Mutating a nanobody against a nitrite reductase small subunit

The target was the assimilatory nitrite reductase [NAD(P)H] small subunit from Paenibacillaceae.

Target sequence: MLHPVAEQLVCFYEIGNIDDFPKKVGRVVCVEETEVALFRLDDDQFYAVANRNPHPRGGTLVDGIVSDLFLYDPLYDWKISLVDGTVQAPDRGQVEVYPVVVEGKTVKLGLPACDNFLS

Starting nanobody, numbered sequentially along its chain: QVQLQESGGGLVQAGGSLRLSCAASGIIISNHYAAWYRQTPGKQRERIAIILIGGKTKYVDSVKGRFTISRDDAKNTMYLQMNSLIPEDTAVYYCNLFRFIGTLVPEFWGRGTQVTVSS

Folding the sequences together gives this model.
Amino acid sequence: MLHPVAEQLVCFYEIGNIDDFPKKVGRVVCVEETEVALFRLDDDQFYAVANRNPHPRGGTLVDGIVSDLFLYDPLYDWKISLVDGTVQAPDRGQVEVYPVVVEGKTVKLGLPACDNFLS
Amino acid sequence: QVQLQESGGGLVQAGGSLRLSCAASGIIISNHYAAWYRQTPGKQRERIAIILIGGKTKYVDSVKGRFTISRDDAKNTMYLQMNSLIPEDTAVYYCNLFRFIGTLVPEFWGRGTQVTVSS
């Protein structure tokens, strides 16, 4: 729950129906110029990360393997937490994560609220 | 322990410039959305500039072209360069960091620094 001052920190965008997303297979979603790798897990929870590999050599994350709450990137075998985006030891790094909520069958992706600052 | 410390405020003549700094400890700025807010007495705090985790910047209309937000990841410091200052820019300026962890939105605030623009 957000504090009153922070209530407009997040905008949620409808990105599809829950049935559009196969379990444990990454899907690319683009909203507001943000490319996101979205993962649906066995308990019908969704996790979203930026589709940009934090490894210095770059790449994407969408083709990675998900096990528990971790994403194993498809190129360098880095282990990344889907919850907070941290790259697990012995490697180091961070990937941006985004909130995902499901309302009924509707899947919504949260992004920082940046349109039309209070002017 | 997370600390955000603003500096660089003060008294300046109209038309002048100031550079605000927000030094962070216990938290990595580049893993967060970073913003500057300002507040005048009797009014609500307003977000005037934001830098997204990927580096894109956005501004409210009243400061566009005059203010520039930036960050130096090596120094873990965010800046606000304020040019062509006018008396209406007089306010307490706050730095703010937030990010997403699952569906939570932890946020952190500095103590603020006073900017006073005299005519």

All structures and binding outcomes described here came from computational prediction, and none was measured.

The first design changed the nanobody's isoleucine 50 to threonine and tyrosine 59 to glycine in CDR2, and phenylalanine 100 to alanine in CDR3. The modelled interface deteriorated severely, leaving no reliable binding orientation. Phe100 had rested against target Val10, Val97, Tyr98, Pro99, Leu111 and Pro112, and Ile50 against target Cys114 and Phe117. Lost hydrophobic packing was a plausible cause, although the mutations' effects could not be separated.

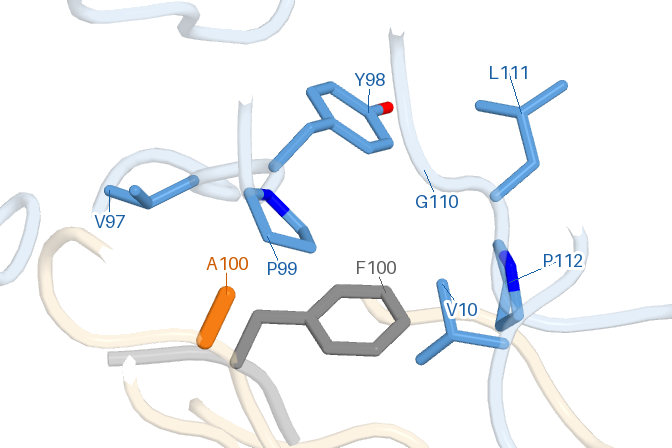
Phenylalanine 100 (gray) to alanine (orange), with target residues including Val10, Pro99 and Pro112 in blue. Only one of the repeated predictions is pictured each time, with dashes for its possible hydrogen bonds; the text counts only contacts that most of the models share.

Mutating lysine 56 to arginine in CDR2 gave a poorer predicted binder than the incumbent, still the starting nanobody. Both side chains formed a salt bridge with target Glu33, so the contacts did not explain the loss.

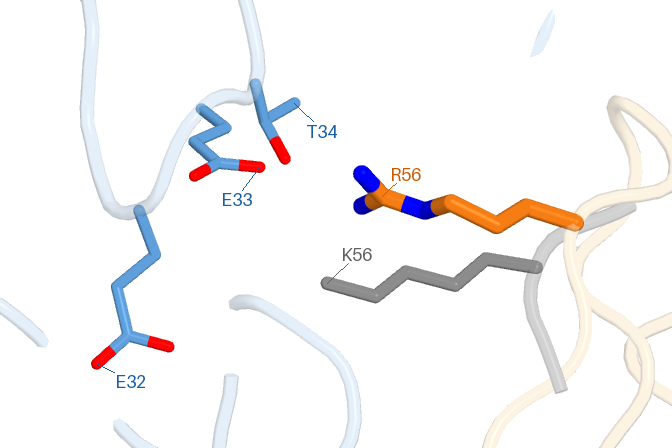
Lysine 56 to arginine, beside target Glu32, Glu33 and Thr34.

The next design combined tyrosine 33 to phenylalanine in CDR1, isoleucine 53 to serine in CDR2 and threonine 103 to leucine in CDR3. The modelled interface improved, and this became the incumbent. Phe33 gave up a hydrogen bond to target Glu96 but added packing against target Tyr98, while Ser53 hydrogen-bonded to both. Where threonine had only grazed the surface, Leu103 lay against target Val5 and Pro99 and made a backbone hydrogen bond with that valine. The nanobody also shifted, leaving target Phe117, and no single mutation could be credited.

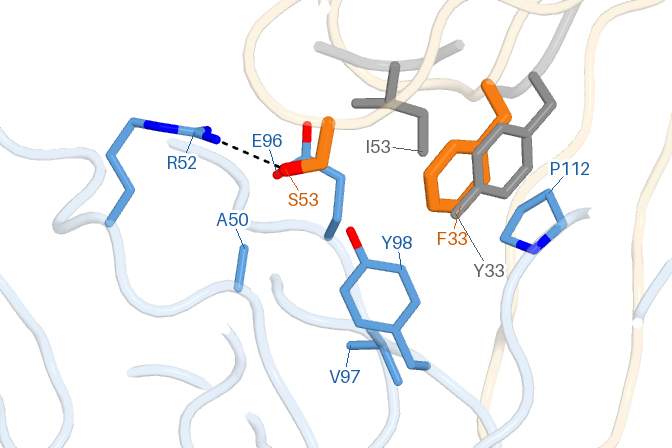
Tyrosine 33 to phenylalanine and isoleucine 53 to serine, near target Glu96, Tyr98 and Pro112.

For phenylalanine 98 to tyrosine in CDR3, the predicted effect was strongly negative. Phe98 had contacted target Pro112, whereas the mutant could not be placed with confidence. The site perhaps lacked the room or the polar partner that a hydroxyl needs.

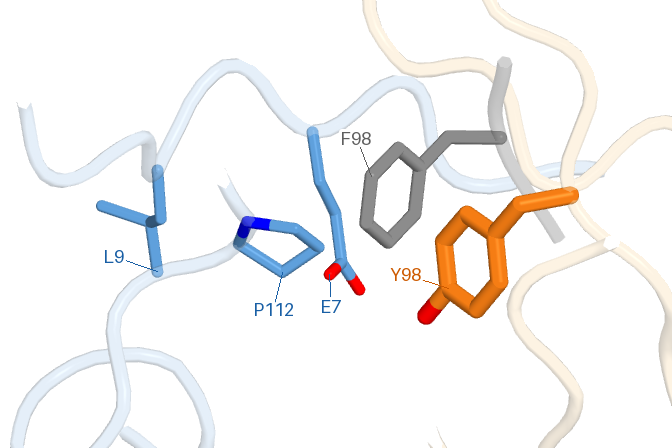
Phenylalanine 98 to tyrosine, near target Glu7, Leu9 and Pro112.

Tyrosine 59 to glutamate, with leucine 103 to isoleucine and leucine 104 to valine in CDR3, made the modelled interaction weaker. Position 59 remained peripheral. Ile103 lost the packing and backbone bond with target Val5, and Val104 scarcely reached target Leu2, which leucine had covered. Leucine's reach and shape may have suited this stretch better than side chains branched near the backbone.

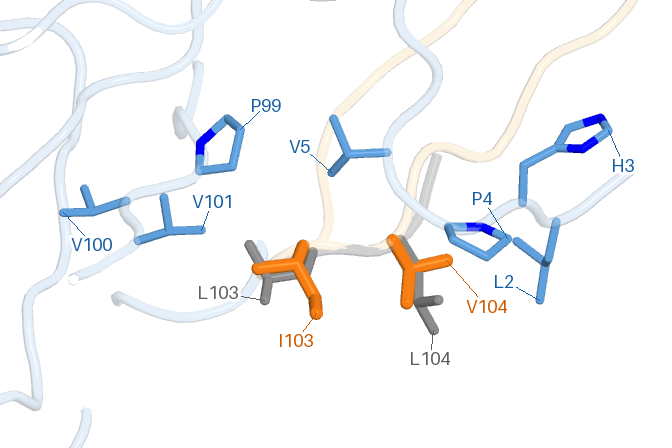
Leucine 103 to isoleucine and leucine 104 to valine, near target Leu2, Val5 and Pro99.

Within CDR3, phenylalanine 98 to tryptophan, isoleucine 101 to proline and leucine 103 to arginine were together expected to hurt greatly. No dependable complex emerged. The replaced residues had contacted target Pro112, Asp84, Val5 and Pro99, and extra bulk, a constrained backbone or a charge on nonpolar surface could each have been responsible.

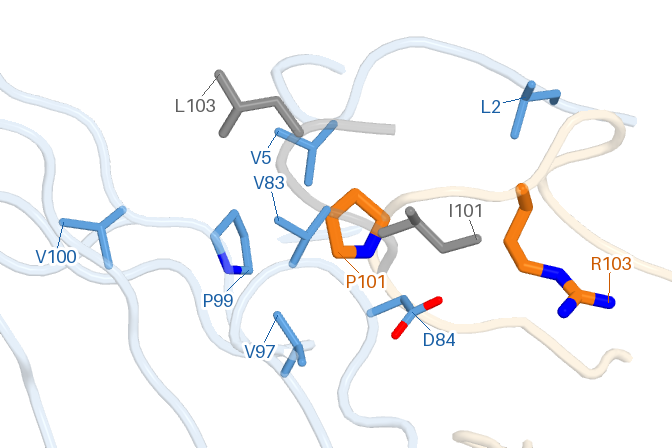
Leucine 103 to arginine and isoleucine 101 to proline, laid onto the incumbent's pose near target Val5, Asp84 and Pro99.

With proline 106 to leucine in CDR3, the modelled interaction got stronger, and the mutation was kept. Both residues touched target Leu2, while the nanobody's Arg47, Lys58 and Val60 gained contact with target Phe117. Leucine may have offered more nonpolar surface or freed the backbone, but the local contacts did not settle the reason.

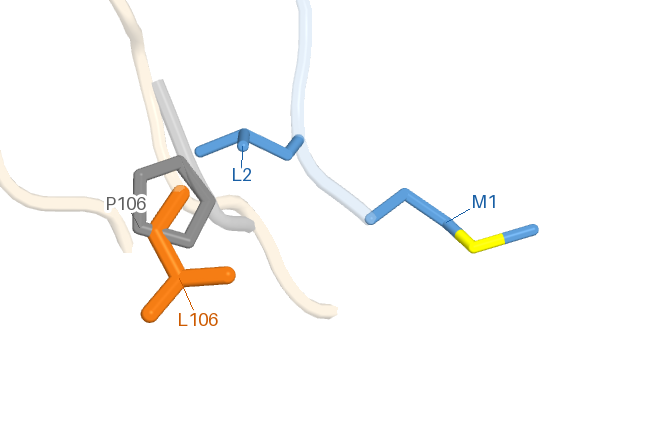
Proline 106 to leucine, beside target Met1 and Leu2.

Changing asparagine 31 to threonine in CDR1 left predicted binding about the same, and the incumbent stood. Either small polar side chain rested against target Gln94.

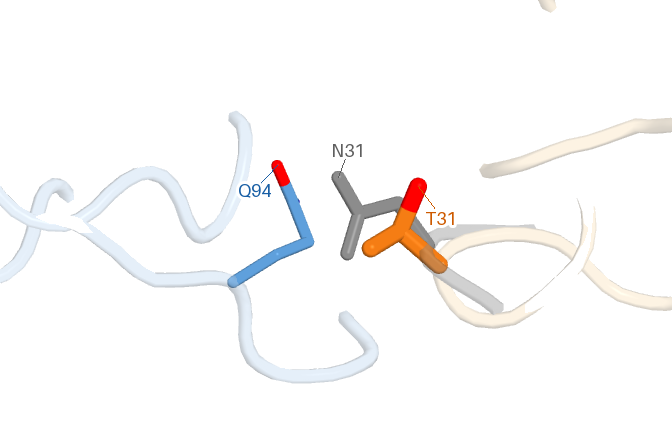
Asparagine 31 to threonine, beside target Gln94.

Lysine 56 to leucine had an essentially neutral predicted effect and was not adopted. By now lysine only brushed target Glu33, so there was no salt bridge to lose. Leucine packed against that glutamate without evident benefit.

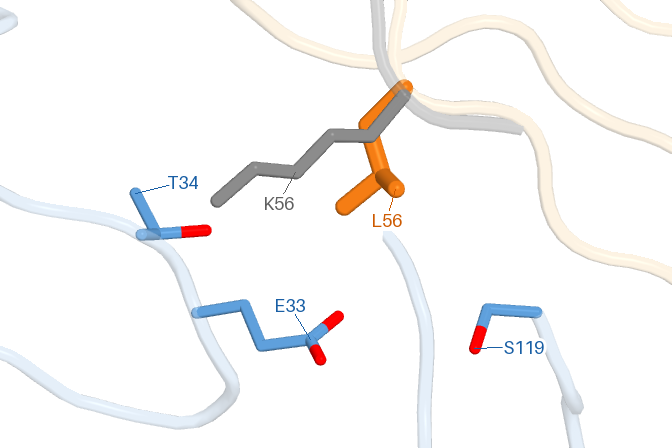
Lysine 56 to leucine, near target Glu33 and Thr34.

A design with asparagine 31 to glycine, serine 53 to phenylalanine and lysine 56 to aspartate was a poorer predicted binder. Gly31 nearly lost touch with target Gln94, and Phe53 exchanged the hydrogen bond that serine by then made to target Arg52 for contacts with target Val95 and Glu96. Asp56 sat close to target Glu33, where like charges probably repelled.

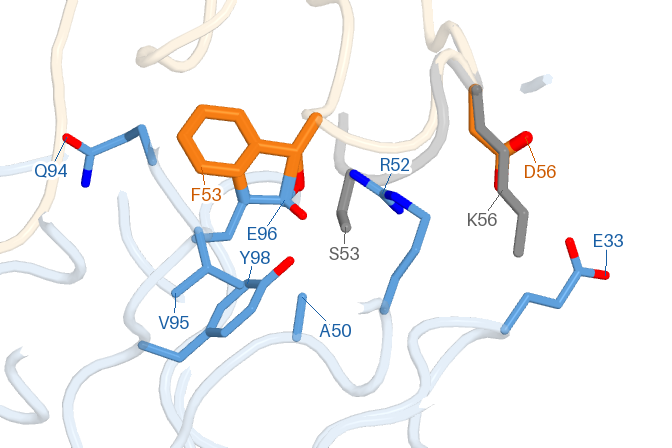
Serine 53 to phenylalanine and lysine 56 to aspartate, near target Glu33, Arg52 and Glu96.

After glycine 102 to valine in CDR3, the modelled interaction was about as strong as before, so glycine stayed. The backbone hydrogen bond to target Val83 survived, and the added side-chain contact with that residue apparently mattered little.

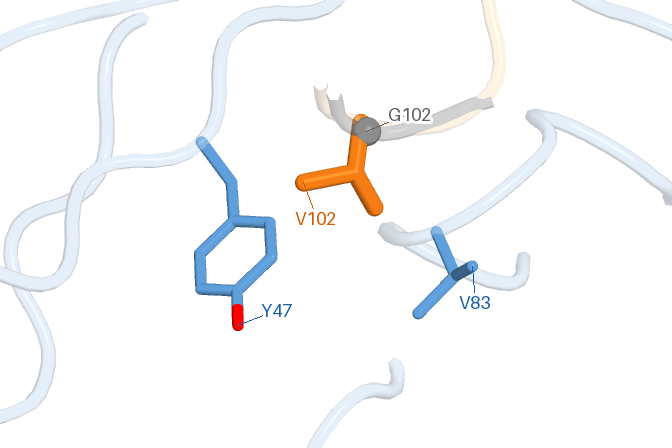
Glycine 102 to valine, near target Tyr47 and Val83.

Mutating phenylalanine 33 to leucine made the modelled interface deteriorate sharply. The ring had spanned target Glu96, Tyr98 and Pro112, whereas leucine reached only the proline. The nanobody's Glu107 also lost a hydrogen bond to target Gln8. Hydrophobicity alone seemed insufficient at a site suited to a broad aromatic face.

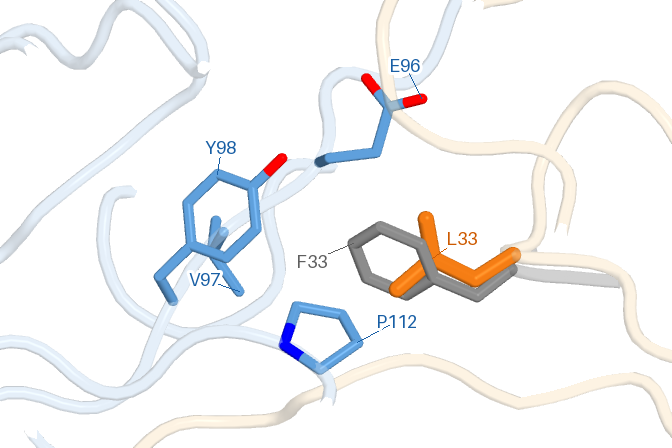
Phenylalanine 33 to leucine, near target Glu96, Tyr98 and Pro112.

Combining asparagine 31 to threonine with leucine 52 to tyrosine and lysine 56 to leucine in CDR2 produced a better predicted binder, and all three were carried forward. Leu52 had hardly reached target Pro112. Tyr52 packed against target Tyr98 and Pro112 and hydrogen-bonded to the proline's backbone. Since the other two mutations had each been neutral alone, the tyrosine probably supplied the gain, pairing a ring with a polar tip.

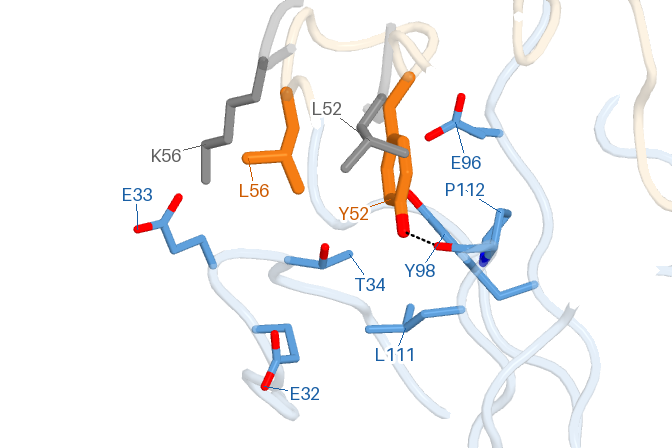
Leucine 52 to tyrosine and lysine 56 to leucine, near target Glu33, Tyr98 and Pro112.

Threonine 31 to phenylalanine, lysine 58 to tryptophan in CDR2 and phenylalanine 100 to histidine had a negative predicted effect against this new incumbent. Phe31 added contact with target Gly93, and Trp58 settled on target Ala113 and Cys114. His100 hydrogen-bonded to target Gln8 and the Val97 backbone but lost target Val5, Val10 and Pro112. The polar bonds may not have repaid the lost hydrophobic burial.

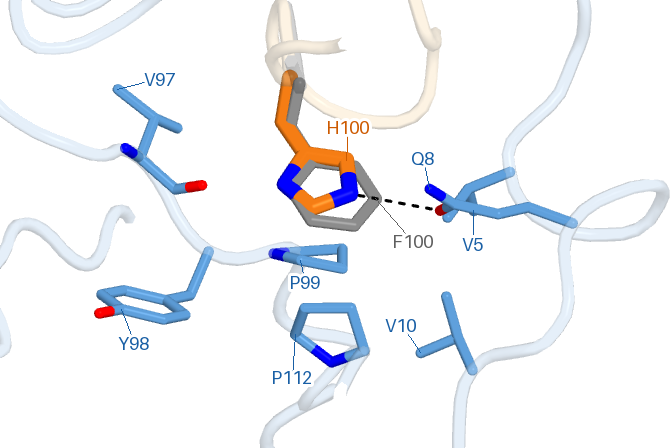
Phenylalanine 100 to histidine, near target Gln8, Val10, Val97 and Pro99.

With serine 53 to arginine, plus isoleucine 101 to histidine and glutamate 107 to tryptophan in CDR3, the modelled interaction got much weaker. Arg53 additionally reached target Gln94, and His101 target Leu2 and Val83. Trp107, however, lost glutamate's backbone pairing with target Met1 and its hydrogen bond to target Gln8, and the nanobody's Arg99 lost its bond to target Asp84. These losses possibly outweighed the extra packing.

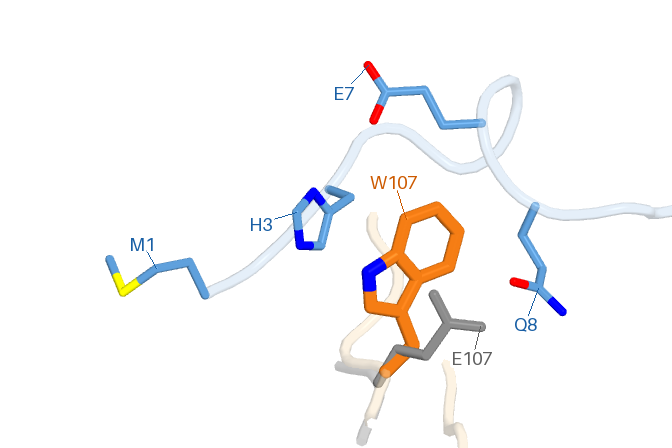
Glutamate 107 to tryptophan, near target Met1, His3 and Gln8.

Tyrosine 52 to leucine, together with isoleucine 101 to leucine and valine 105 to isoleucine in CDR3, gave a far poorer predicted binder. Leu101 still touched target Asp84, and Ile105 retained target His3, Val5 and Gln8. Leu52 lost target Tyr98 and the bond to the Pro112 backbone, while the nanobody's framework Arg47 changed hydrogen-bond partners. Removing the tyrosine was a likely contributor, though it was not tested alone.

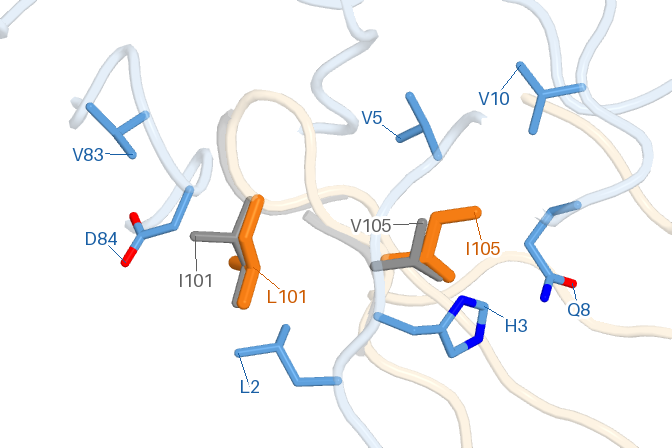
Valine 105 to isoleucine and isoleucine 101 to leucine, near target His3, Val5 and Asp84.

The combination of leucine 56 to phenylalanine, tyrosine 59 to alanine and phenylalanine 100 to leucine was expected to hurt. Phe56 added contact with target Glu32, and position 59 stayed marginal. Leu100 kept target Pro99 and Pro112 but lost Val5, Val10 and Val97, suggesting that it underfilled the hydrophobic site.

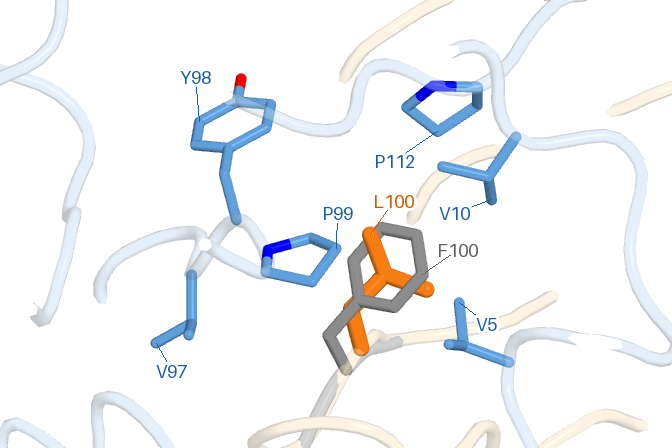
Phenylalanine 100 to leucine, near target Val5, Val10, Val97 and Pro99.

When tyrosine 52 to tryptophan accompanied serine 53 to lysine and glutamate 107 to arginine, the modelled interface deteriorated greatly. Trp52 kept only its packing against target Pro112, and Arg107 lost the hydrogen bonds to target His3 and Gln8. A new bond from Lys53 to the backbone of target Gln94 apparently could not compensate.

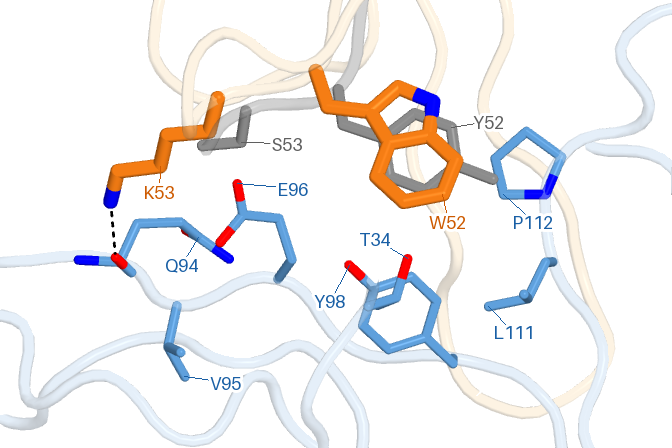
Tyrosine 52 to tryptophan and serine 53 to lysine, near target Gln94, Tyr98 and Pro112.

For arginine 99 to asparagine, phenylalanine 100 to leucine and glutamate 107 to leucine, all in CDR3, the predicted effect was heavily negative. The shorter Asn99 no longer reached the backbone of target Asp84, and Leu100 lost target Val5 and Val97. Leu107 traded hydrogen bonds with target Met1, His3 and Gln8 for contact with target Leu9. Polar and nonpolar losses may both have contributed.

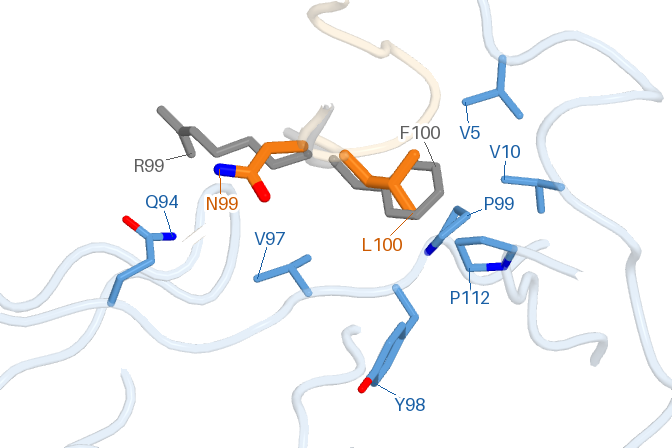
Phenylalanine 100 to leucine and arginine 99 to asparagine, near target Val10, Gln94 and Pro99.

The best design overall carried Thr31, Phe33, Tyr52, Ser53, Leu56, Leu103 and Leu106. It was a far better predicted binder than the starting nanobody, with a confidently modelled interface.

Final sequence: QVQLQESGGGLVQAGGSLRLSCAASGIIISTHFAAWYRQTPGKQRERIAIIYSGGLTKYVDSVKGRFTISRDDAKNTMYLQMNSLIPEDTAVYYCNLFRFIGLLVLEFWGRGTQVTVSS

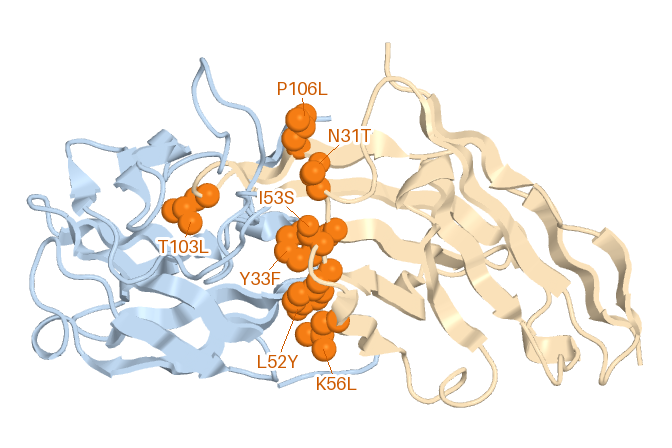
The final complex, with the target pale blue, the nanobody pale orange and its mutated side chains as orange spheres.

The predictions favored aromatic residues around target Tyr98 and Pro112: phenylalanine at nanobody positions 33, 98 and 100, the last also covering the target's nearby valines, and a hydrogen-bonding tyrosine at 52. They also favored a CDR3 whose backbone paired with target Met1, His3 and Val5, with leucine at nanobody position 106. Leu103, Leu104, Ser53, Arg99 and Glu107 appeared useful in the nanobody too, although their support, like that for Phe100, came from combined mutations. Positions 31, 56 and 102 tolerated threonine, leucine and valine, respectively.

The predictions disfavored leucine at nanobody position 33, tyrosine at 98 and arginine at 56. Less directly, they argued against shrinking Phe100, replacing Tyr52 or Glu107, enlarging Ser53, or placing a negative charge beside target Glu33.